The target is the mitochondrial 10 kDa heat shock protein of Saccharomyces cerevisiae.

Target sequence: STLLKSAKSIVPLMDRVLVQRIKAQAKTASGLYLPEKNVEKLNQAEVVAVGPGFTDANGNKVVPQVKVGDQVLIPQFGGSTIKLGNDDEVILFRDAEILAKIAKD

Starting nanobody, numbered sequentially: DVQLVESGGGLVQPGGSLRLSCAASGFTFSFRMMGWFRQAPGKEREFIGAINRSGLFVFYAVSEWGRFTISRDNSKNTLYLQMNSLRPEDTAVYYCAAVGEIVDYGNPEVDYWGQGTLVTVSS

Co-folded model of the target and the binder:
Amino acid sequence: STLLKSAKSIVPLMDRVLVQRIKAQAKTASGLYLPEKNVEKLNQAEVVAVGPGFTDANGNKVVPQVKVGDQVLIPQFGGSTIKLGNDDEVILFRDAEILAKIAKD
Amino acid sequence: DVQLVESGGGLVQPGGSLRLSCAASGFTFSFRMMGWFRQAPGKEREFIGAINRSGLFVFYAVSEWGRFTISRDNSKNTLYLQMNSLRPEDTAVYYCAAVGEIVDYGNPEVDYWGQGTLVTVSS
Repeated sequence: STLLKSAKSIVPLMDRVLVQRIKAQAKTASGLYLPEKNVEKLNQAEVVAVGPGFTDANGNKVVPQVKVGDQVLIPQFGGSTIKLGNDDEVILFRDAEILAKIAKD
Repeated sequence: DVQLVESGGGLVQPGGSLRLSCAASGFTFSFRMMGWFRQAPGKEREFIGAINRSGLFVFYAVSEWGRFTISRDNSKNTLYLQMNSLRPEDTAVYYCAAVGEIVDYGNPEVDYWGQGTLVTVSS
């Protein structure tokens, strides 16, 4: 089937954030494209779903600071990896585990 | 220079199908979210949906857009919109766009717009 529904397949709860690793395009100076299986996984990811946050003990709403579409830096290890069909995978992190947002050029 | 060039528009009968393509150049296509908009005569431009960088996740403006499917082919730098069961009210200029972050399923920020392609659905 197609991926017609954005976040409905996996809905992060509370302060959790779902990300997808960004695969590097390993091109040489001549523009040669390496196969995906040989591309080293980067610690960069795209945010694909964001939880609604939570209300803390003082009544303050605490929401993740990232939004769908953000490019982020994630730790080398950690998170909960969820395999999807067709060799795709996503990783579920708590907001606090995401290291940085990567600014656009 | 960034260019987004839509194609595949034209005249189609109600109930018909049409596949729009958008050829992208001037930027790294696979590093950007892409989206489709449309503008019917006399109306404001309307967000249809967006697709993430890998093509795995699609974010539609309303859940009732089941007749339309967004996909992309990063090897060809091309974004697609498959439109099925077309109705006269789908008549509009359809725009490809490079989009930024999506906040609360609202209209995303658009970094680059395409030229548009006209789709006319008439009996």

All structures and binding effects below, however plausible, are computed rather than measured.

## Step 1: E101->S

Binder E101, in CDR3, rests against target K67 and lies close to the like-charged target D70. Variant E101->S gives a predicted affinity gain and becomes the parent sequence.

S101 keeps the contact with target K67 and hydrogen-bonds to target D70, while binder L56 loses touch with target L84. The likely benefit is relief of the repulsion between two carboxylates.

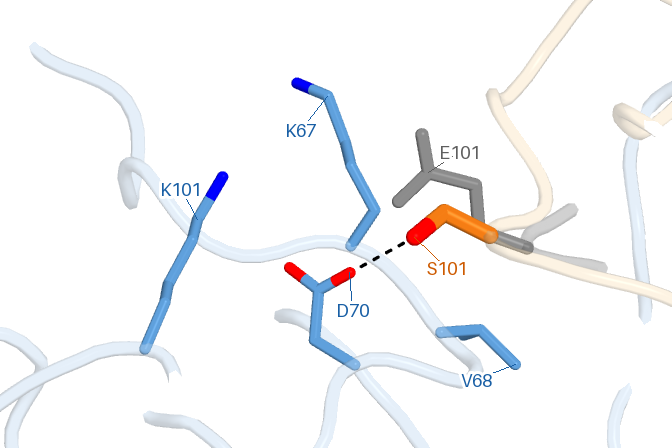
E101->S beside target K67 and D70, with the old side chain gray, the new one orange and target residues blue. The close-ups each come from a single predicted structure, whose polar contacts are dashed; the text goes by what most predictions agree on, which may be fewer bonds.

## Step 2: R32->K, L56->F, I102->R

R32 in CDR1 grazes target D105, and L56 in CDR2 leans on target D88. I102 in CDR3 holds target V68 through packing and a backbone hydrogen bond. If these substitutions go ahead, the parent sequence is predicted to be by far the better binder, so it stays.

The variant has no reliable modelled placement. Arginine may suit the nonpolar target V68 poorly, but no substitution can be singled out.

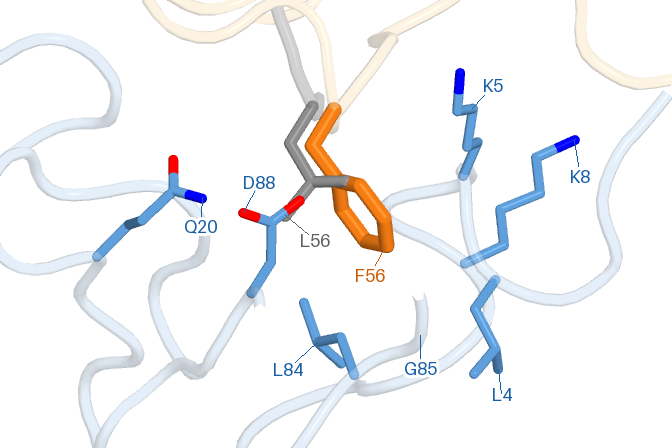
L56->F with target K8, Q20, L84 and D88.

## Step 3: V58->P

V58, in CDR2, only brushes target K5 and S6. The predicted call on V58->P is worse binding, and valine stays.

P58 meets target K8, and binder N52 gains a contact with target V48, neither of which explains the loss. Proline restricts the backbone and removes its amide hydrogen, which may be a cost in this parent sequence.

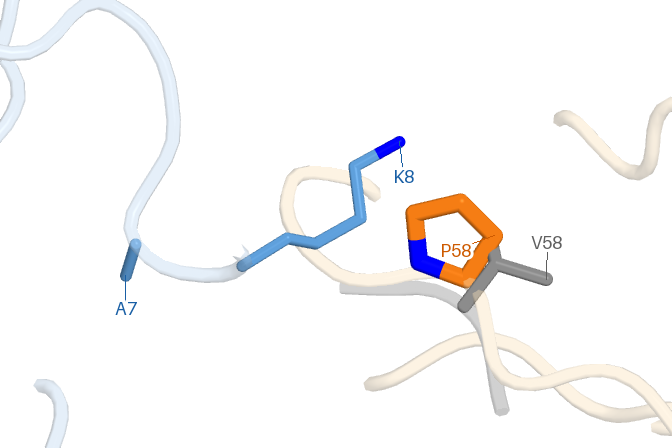
V58->P with target A7 and K8.

## Step 4: F31->W, R53->Y, F57->I

F31 in CDR1 skims target K23 and K41. In CDR2, R53 forms a salt bridge and a backbone hydrogen bond with target E46 and also bonds to the backbone of target G69, while F57 covers target V48 and V90. The variant is annotated as roughly affinity-preserving in the prediction and is not carried forward.

The binder shifts. W31 reaches target I22 and Q71, and I57 sits on target A7 and V48. Y53 lies against target Q20, I22 and E46, keeps the backbone bond to E46 and adds a bond to the backbone of target R21. These contacts may offset the lost salt bridges to target E46 and K104.

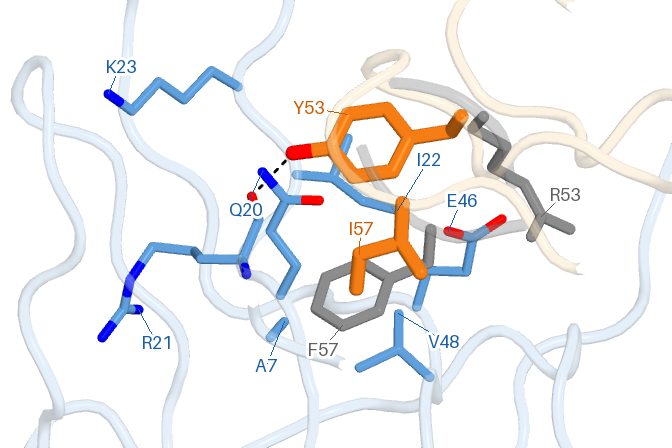
R53->Y and F57->I with target A7, Q20, R21, I22, E46 and V48.

## Step 5: R32->G, F57->R, I102->L

R32 has a marginal contact with target D105, F57 lies over target V48 and V90, and I102 pairs with target V68. This variant gives a large predicted affinity loss and is dropped.

No dependable complex emerges. Placing a charge against two target valines is a plausible cause, though the other substitutions may contribute.

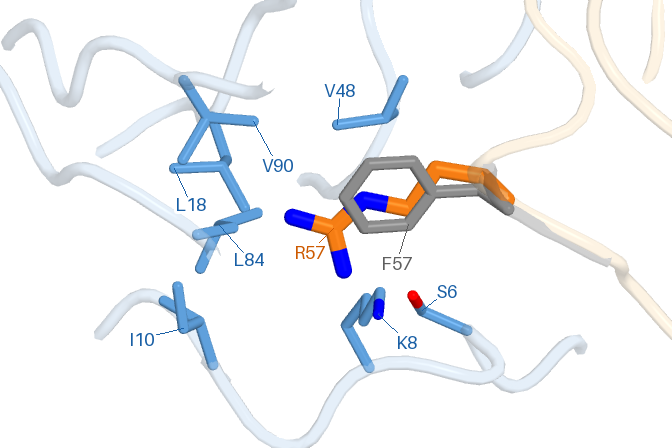
F57->R laid onto the parent's pose, with target L18, V48 and V90.

## Step 6: S101->Y

S101 touches target K67 and hydrogen-bonds to target D70. If S101->Y goes ahead, the parent sequence is expected to be about matched as a binder. Serine stays.

Y101 keeps the contact with target K67 without the hydrogen bond, and binder N52 and W65 pick up target V48 and K5, respectively. This suggests that removing the acid matters more at position 101 than bonding to target D70.

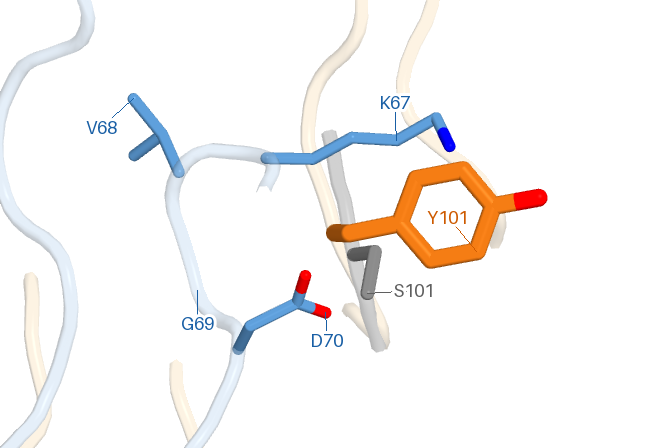
S101->Y with target K67 through D70.

## Step 7: R53->N, F57->I, D104->Y

R53 engages target E46 and G69, F57 covers target V48 and V90, and D104 in CDR3 has no lasting target contact. The predicted call is far worse binding, and the parent sequence stands.

The variant cannot be placed with confidence. Since F57->I is tolerated in the step 4 combination, the short N53 may fail to supply what arginine or tyrosine does, but that effect is not isolated.

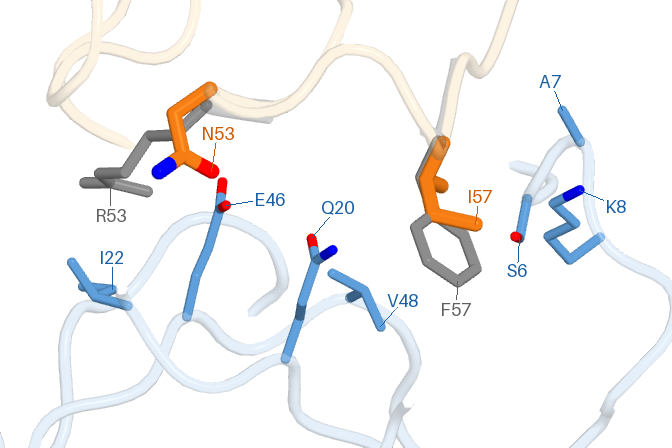
R53->N and F57->I laid onto the parent's pose, with target A7, Q20, E46 and V48.

## Step 8: F31->N, G100->A, D111->F

F31 lightly touches target K23 and K41. In CDR3, G100 grazes target V68 and K104, and D111 forms a salt bridge with that lysine. The variant is annotated as affinity-enhancing in the prediction, and all three substitutions enter the parent sequence.

A100 and F111 both press against target K104, N31 just reaches target Q71, and binder S101 loses its bond to target D70. Nonpolar packing along the lysine's hydrocarbon chain may outweigh the salt bridge, although the gain belongs to the set.

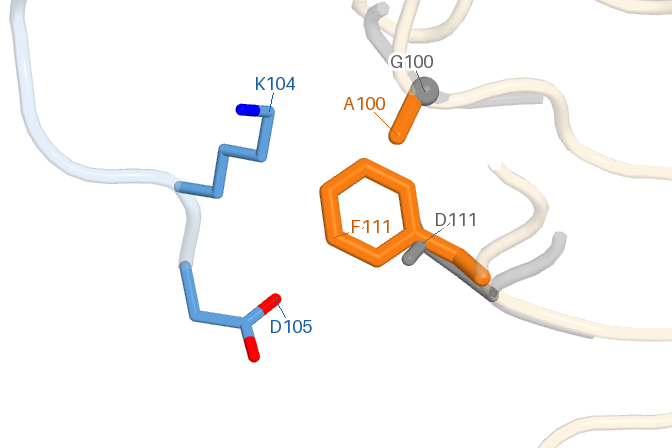
G100->A and D111->F with target K104 and D105.

## Step 9: N31->Q

N31 makes only a faint contact with target Q71. Variant N31->Q gives approximate parity in predicted affinity, and asparagine stays.

Q31 touches target I22 just as faintly. Both amides probably remain too peripheral to matter much.

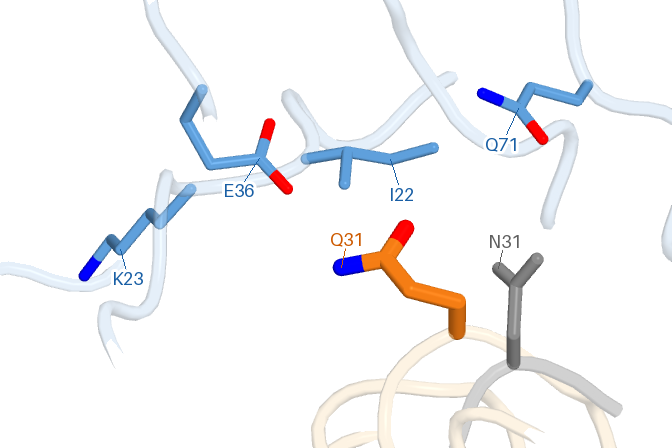
N31->Q with target I22 and Q71.

## Step 10: A100->Y, I102->E, F111->W

A100 and F111 rest on target K104, while I102 packs and pairs backbones with target V68. If these substitutions go ahead, the parent sequence is expected to remain the better binder, so it is kept.

Y100 retains target K104 and bonds to the backbone of target D105. E102 keeps the backbone bond and forms a salt bridge with target K67, but gives up packing on target V68. W111 has no steady partner, binder M33 loses target V68, and binder S101 and V103 lose target K67. The new polar contacts apparently do not repay the lost packing.

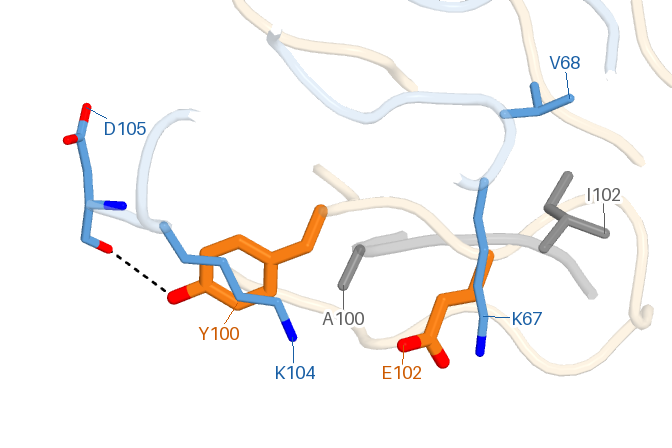
A100->Y and I102->E with target K67, V68, K104 and D105.

## Step 11: V103->D

V103, in CDR3, lies against target K67. The predicted call on V103->D is better binding, and it joins the parent sequence.

D103 rests on the same lysine. No salt bridge is modelled, but a negative charge near the lysine's positive one plausibly helps.

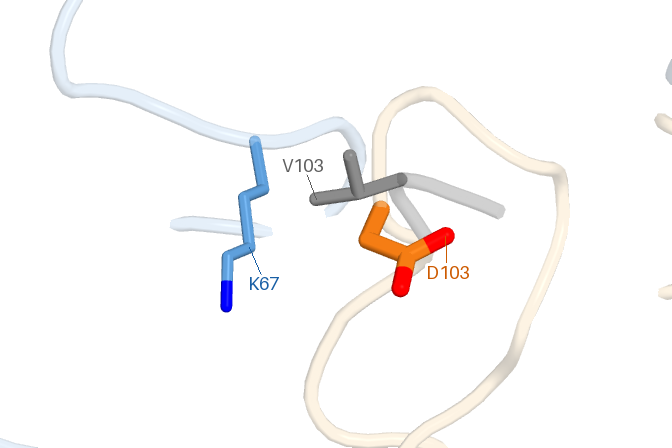
V103->D with target K67.

## Step 12: Y105->I

Y105, in CDR3, brushes target S1 and T2. Variant Y105->I is annotated as essentially affinity-preserving in the prediction, and tyrosine stays.

I105 makes no persistent contact, so the light touch on the target's N-terminus seems dispensable.

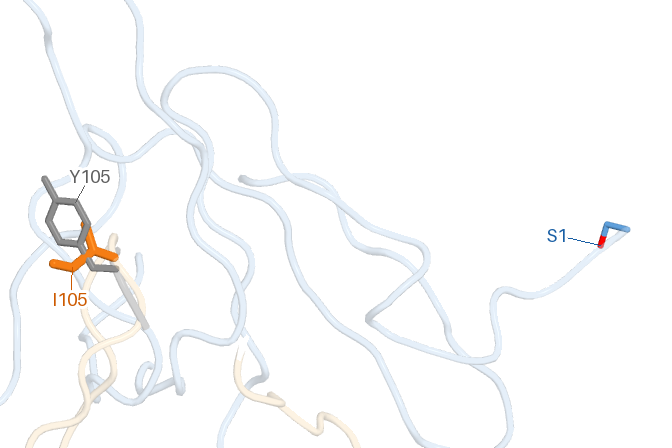
Y105->I with target S1.

## Step 13: I102->W

I102 now nestles against target L4 and V68, with its backbone bonded to the latter. Variant I102->W gives a large predicted affinity loss and is dropped.

W102 only skims target K67 and V68, and the backbone bond disappears. Binder M33 loses target V68, and binder S101 and D103 lose target K67, which instead forms a salt bridge with binder D104. The indole is probably too bulky here and dislodges the loop.

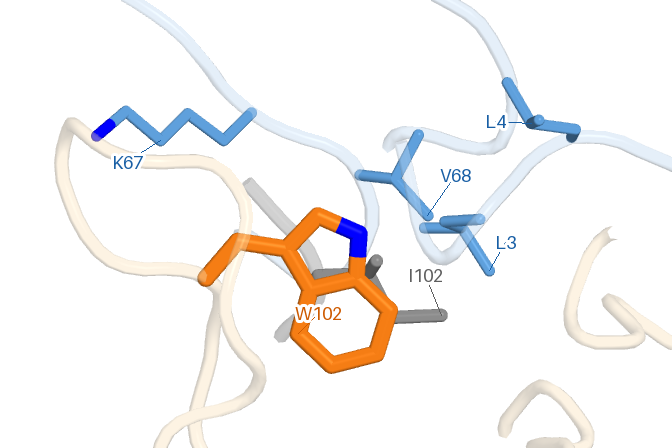
I102->W with target L3, L4, K67 and V68.

## Step 14: R53->K, L56->F, I102->L

R53 engages target I22, E46 and G69, L56 leans on target D88, and I102 contacts target L4 and V68. If this set goes ahead, the parent sequence is predicted to be much the better binder, so it stays.

K53 keeps its packing and backbone bond with target E46 but loses the salt bridge and its other partners. F56 moves to target K8 and L84, while L102 reproduces the isoleucine contacts. Loss of arginine's branched hydrogen-bonding group is a likely contributor, though it is not tested alone.

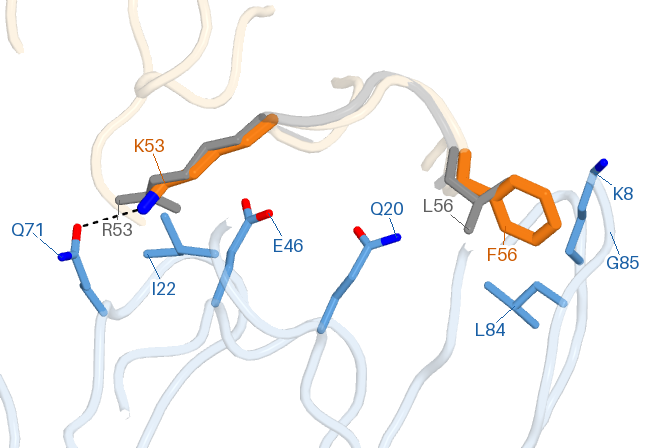
R53->K and L56->F with target K8, I22, E46 and L84.

## Step 15: N31->S, V58->P, Y105->D

N31 grazes target I22 and Q71, V58 now shares a backbone hydrogen bond with target A7, and Y105 skims target S1 and T2. The predicted call is no clear difference, and the parent sequence stands.

None of the new residues holds a steady target contact. Proline is tolerated here despite the lost bond, unlike in step 3. Its cost seems to depend on the surrounding sequence, in a way the contacts do not explain.

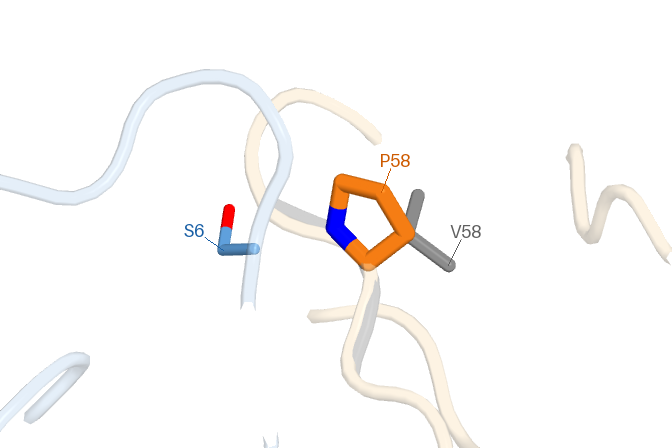
V58->P with target S6.

## Step 16: F57->Y

F57 covers target V48 and V90. Variant F57->Y is annotated as affinity-lowering in the prediction, and phenylalanine stays.

Y57 keeps both valines and adds target K8, while binder L56 gains target Q20. The added contacts do not account for the loss, which may reflect the cost of stripping water from a hydroxyl beside a nonpolar patch.

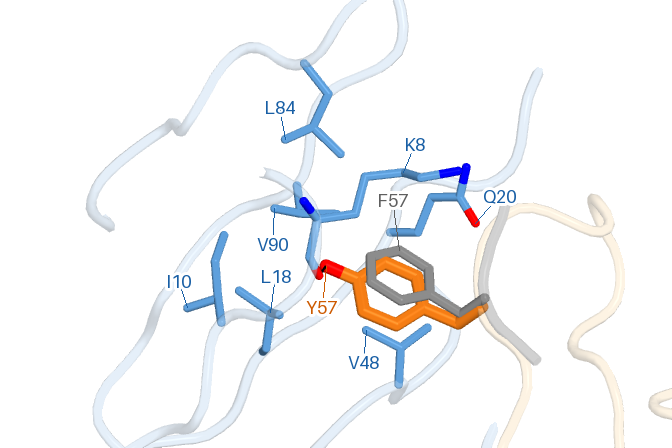
F57->Y with target K8, V48 and V90.

## Step 17: D104->I

Binder D104 has no stable partner on the target. Variant D104->I gives approximate parity in predicted affinity and is not retained.

I104 reaches target V50 and V63. This extra packing may be too exposed to add much.

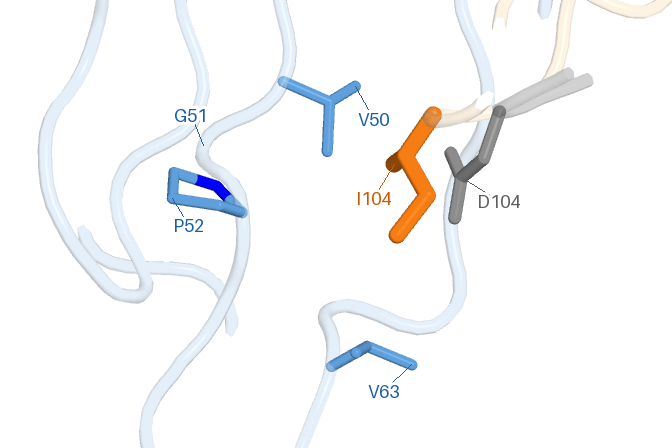
D104->I with target V50 and V63.

## Step 18: N52->S

N52, in CDR2, hydrogen-bonds to target Q20 and E46 and lies against target E46 and V48. If N52->S goes ahead, the parent sequence is expected to be roughly matched. Asparagine stays.

S52 scarcely reaches those residues. The asparagine's bonds may do little more than replace bonds to water.

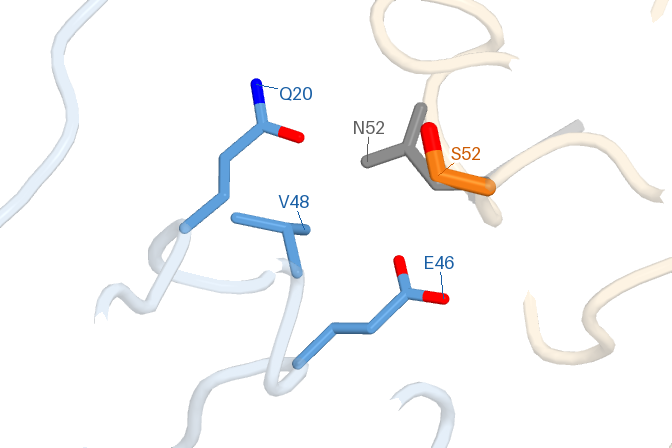
N52->S with target Q20, E46 and V48.

## The resulting design

The best design carries F31->N, G100->A, E101->S, V103->D and D111->F. It is predicted to bind far better than the starting nanobody, with moderate confidence in the modelled interface.

Final sequence: DVQLVESGGGLVQPGGSLRLSCAASGFTFSNRMMGWFRQAPGKEREFIGAINRSGLFVFYAVSEWGRFTISRDNSKNTLYLQMNSLRPEDTAVYYCAAVASIDDYGNPEVFYWGQGTLVTVSS

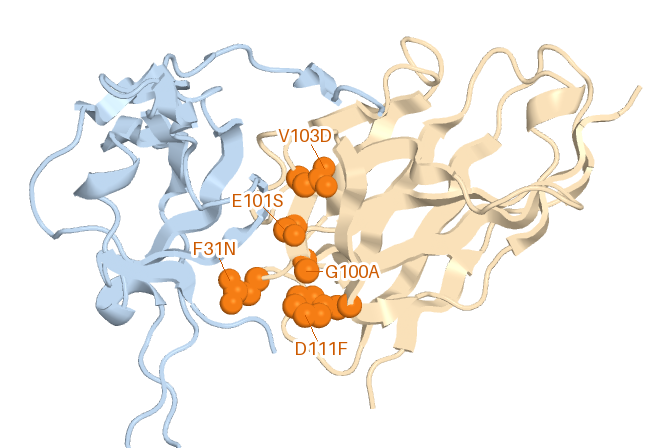
The whole final complex, with the target pale blue, the binder pale orange and side chains that differ from the start as orange spheres.

## What the predictions favor

The predictions favor well-fitted nonpolar side chains at two binder positions: phenylalanine at 57, over target V48 and V90, and isoleucine at 102, against target L4 and V68 with its backbone bond intact. Binder M33 and F59 add packing, and binder V58, Y60 and V62 pair backbones with target A7, K5 and L3, though of these five only V58 is varied.

Around target E46, the favored residue is binder R53. Tyrosine is tolerated in one combination, whereas lysine and asparagine appear only in much poorer ones. Near target K67 and D70, charge placement matters: the binder does best with a neutral residue at 101 and an acid at 103. At target K104, binder A100 and F111 are favored as part of a set with N31. Binder positions 31, 52, 104 and 105 accept the single substitutions tried.

The predictions argue against an acid at binder position 101, tryptophan at 102, tyrosine at 57 and, depending on context, proline at 58. Charged residues at binder 57 or 102 also look unfavorable, although that evidence comes only from combined substitutions.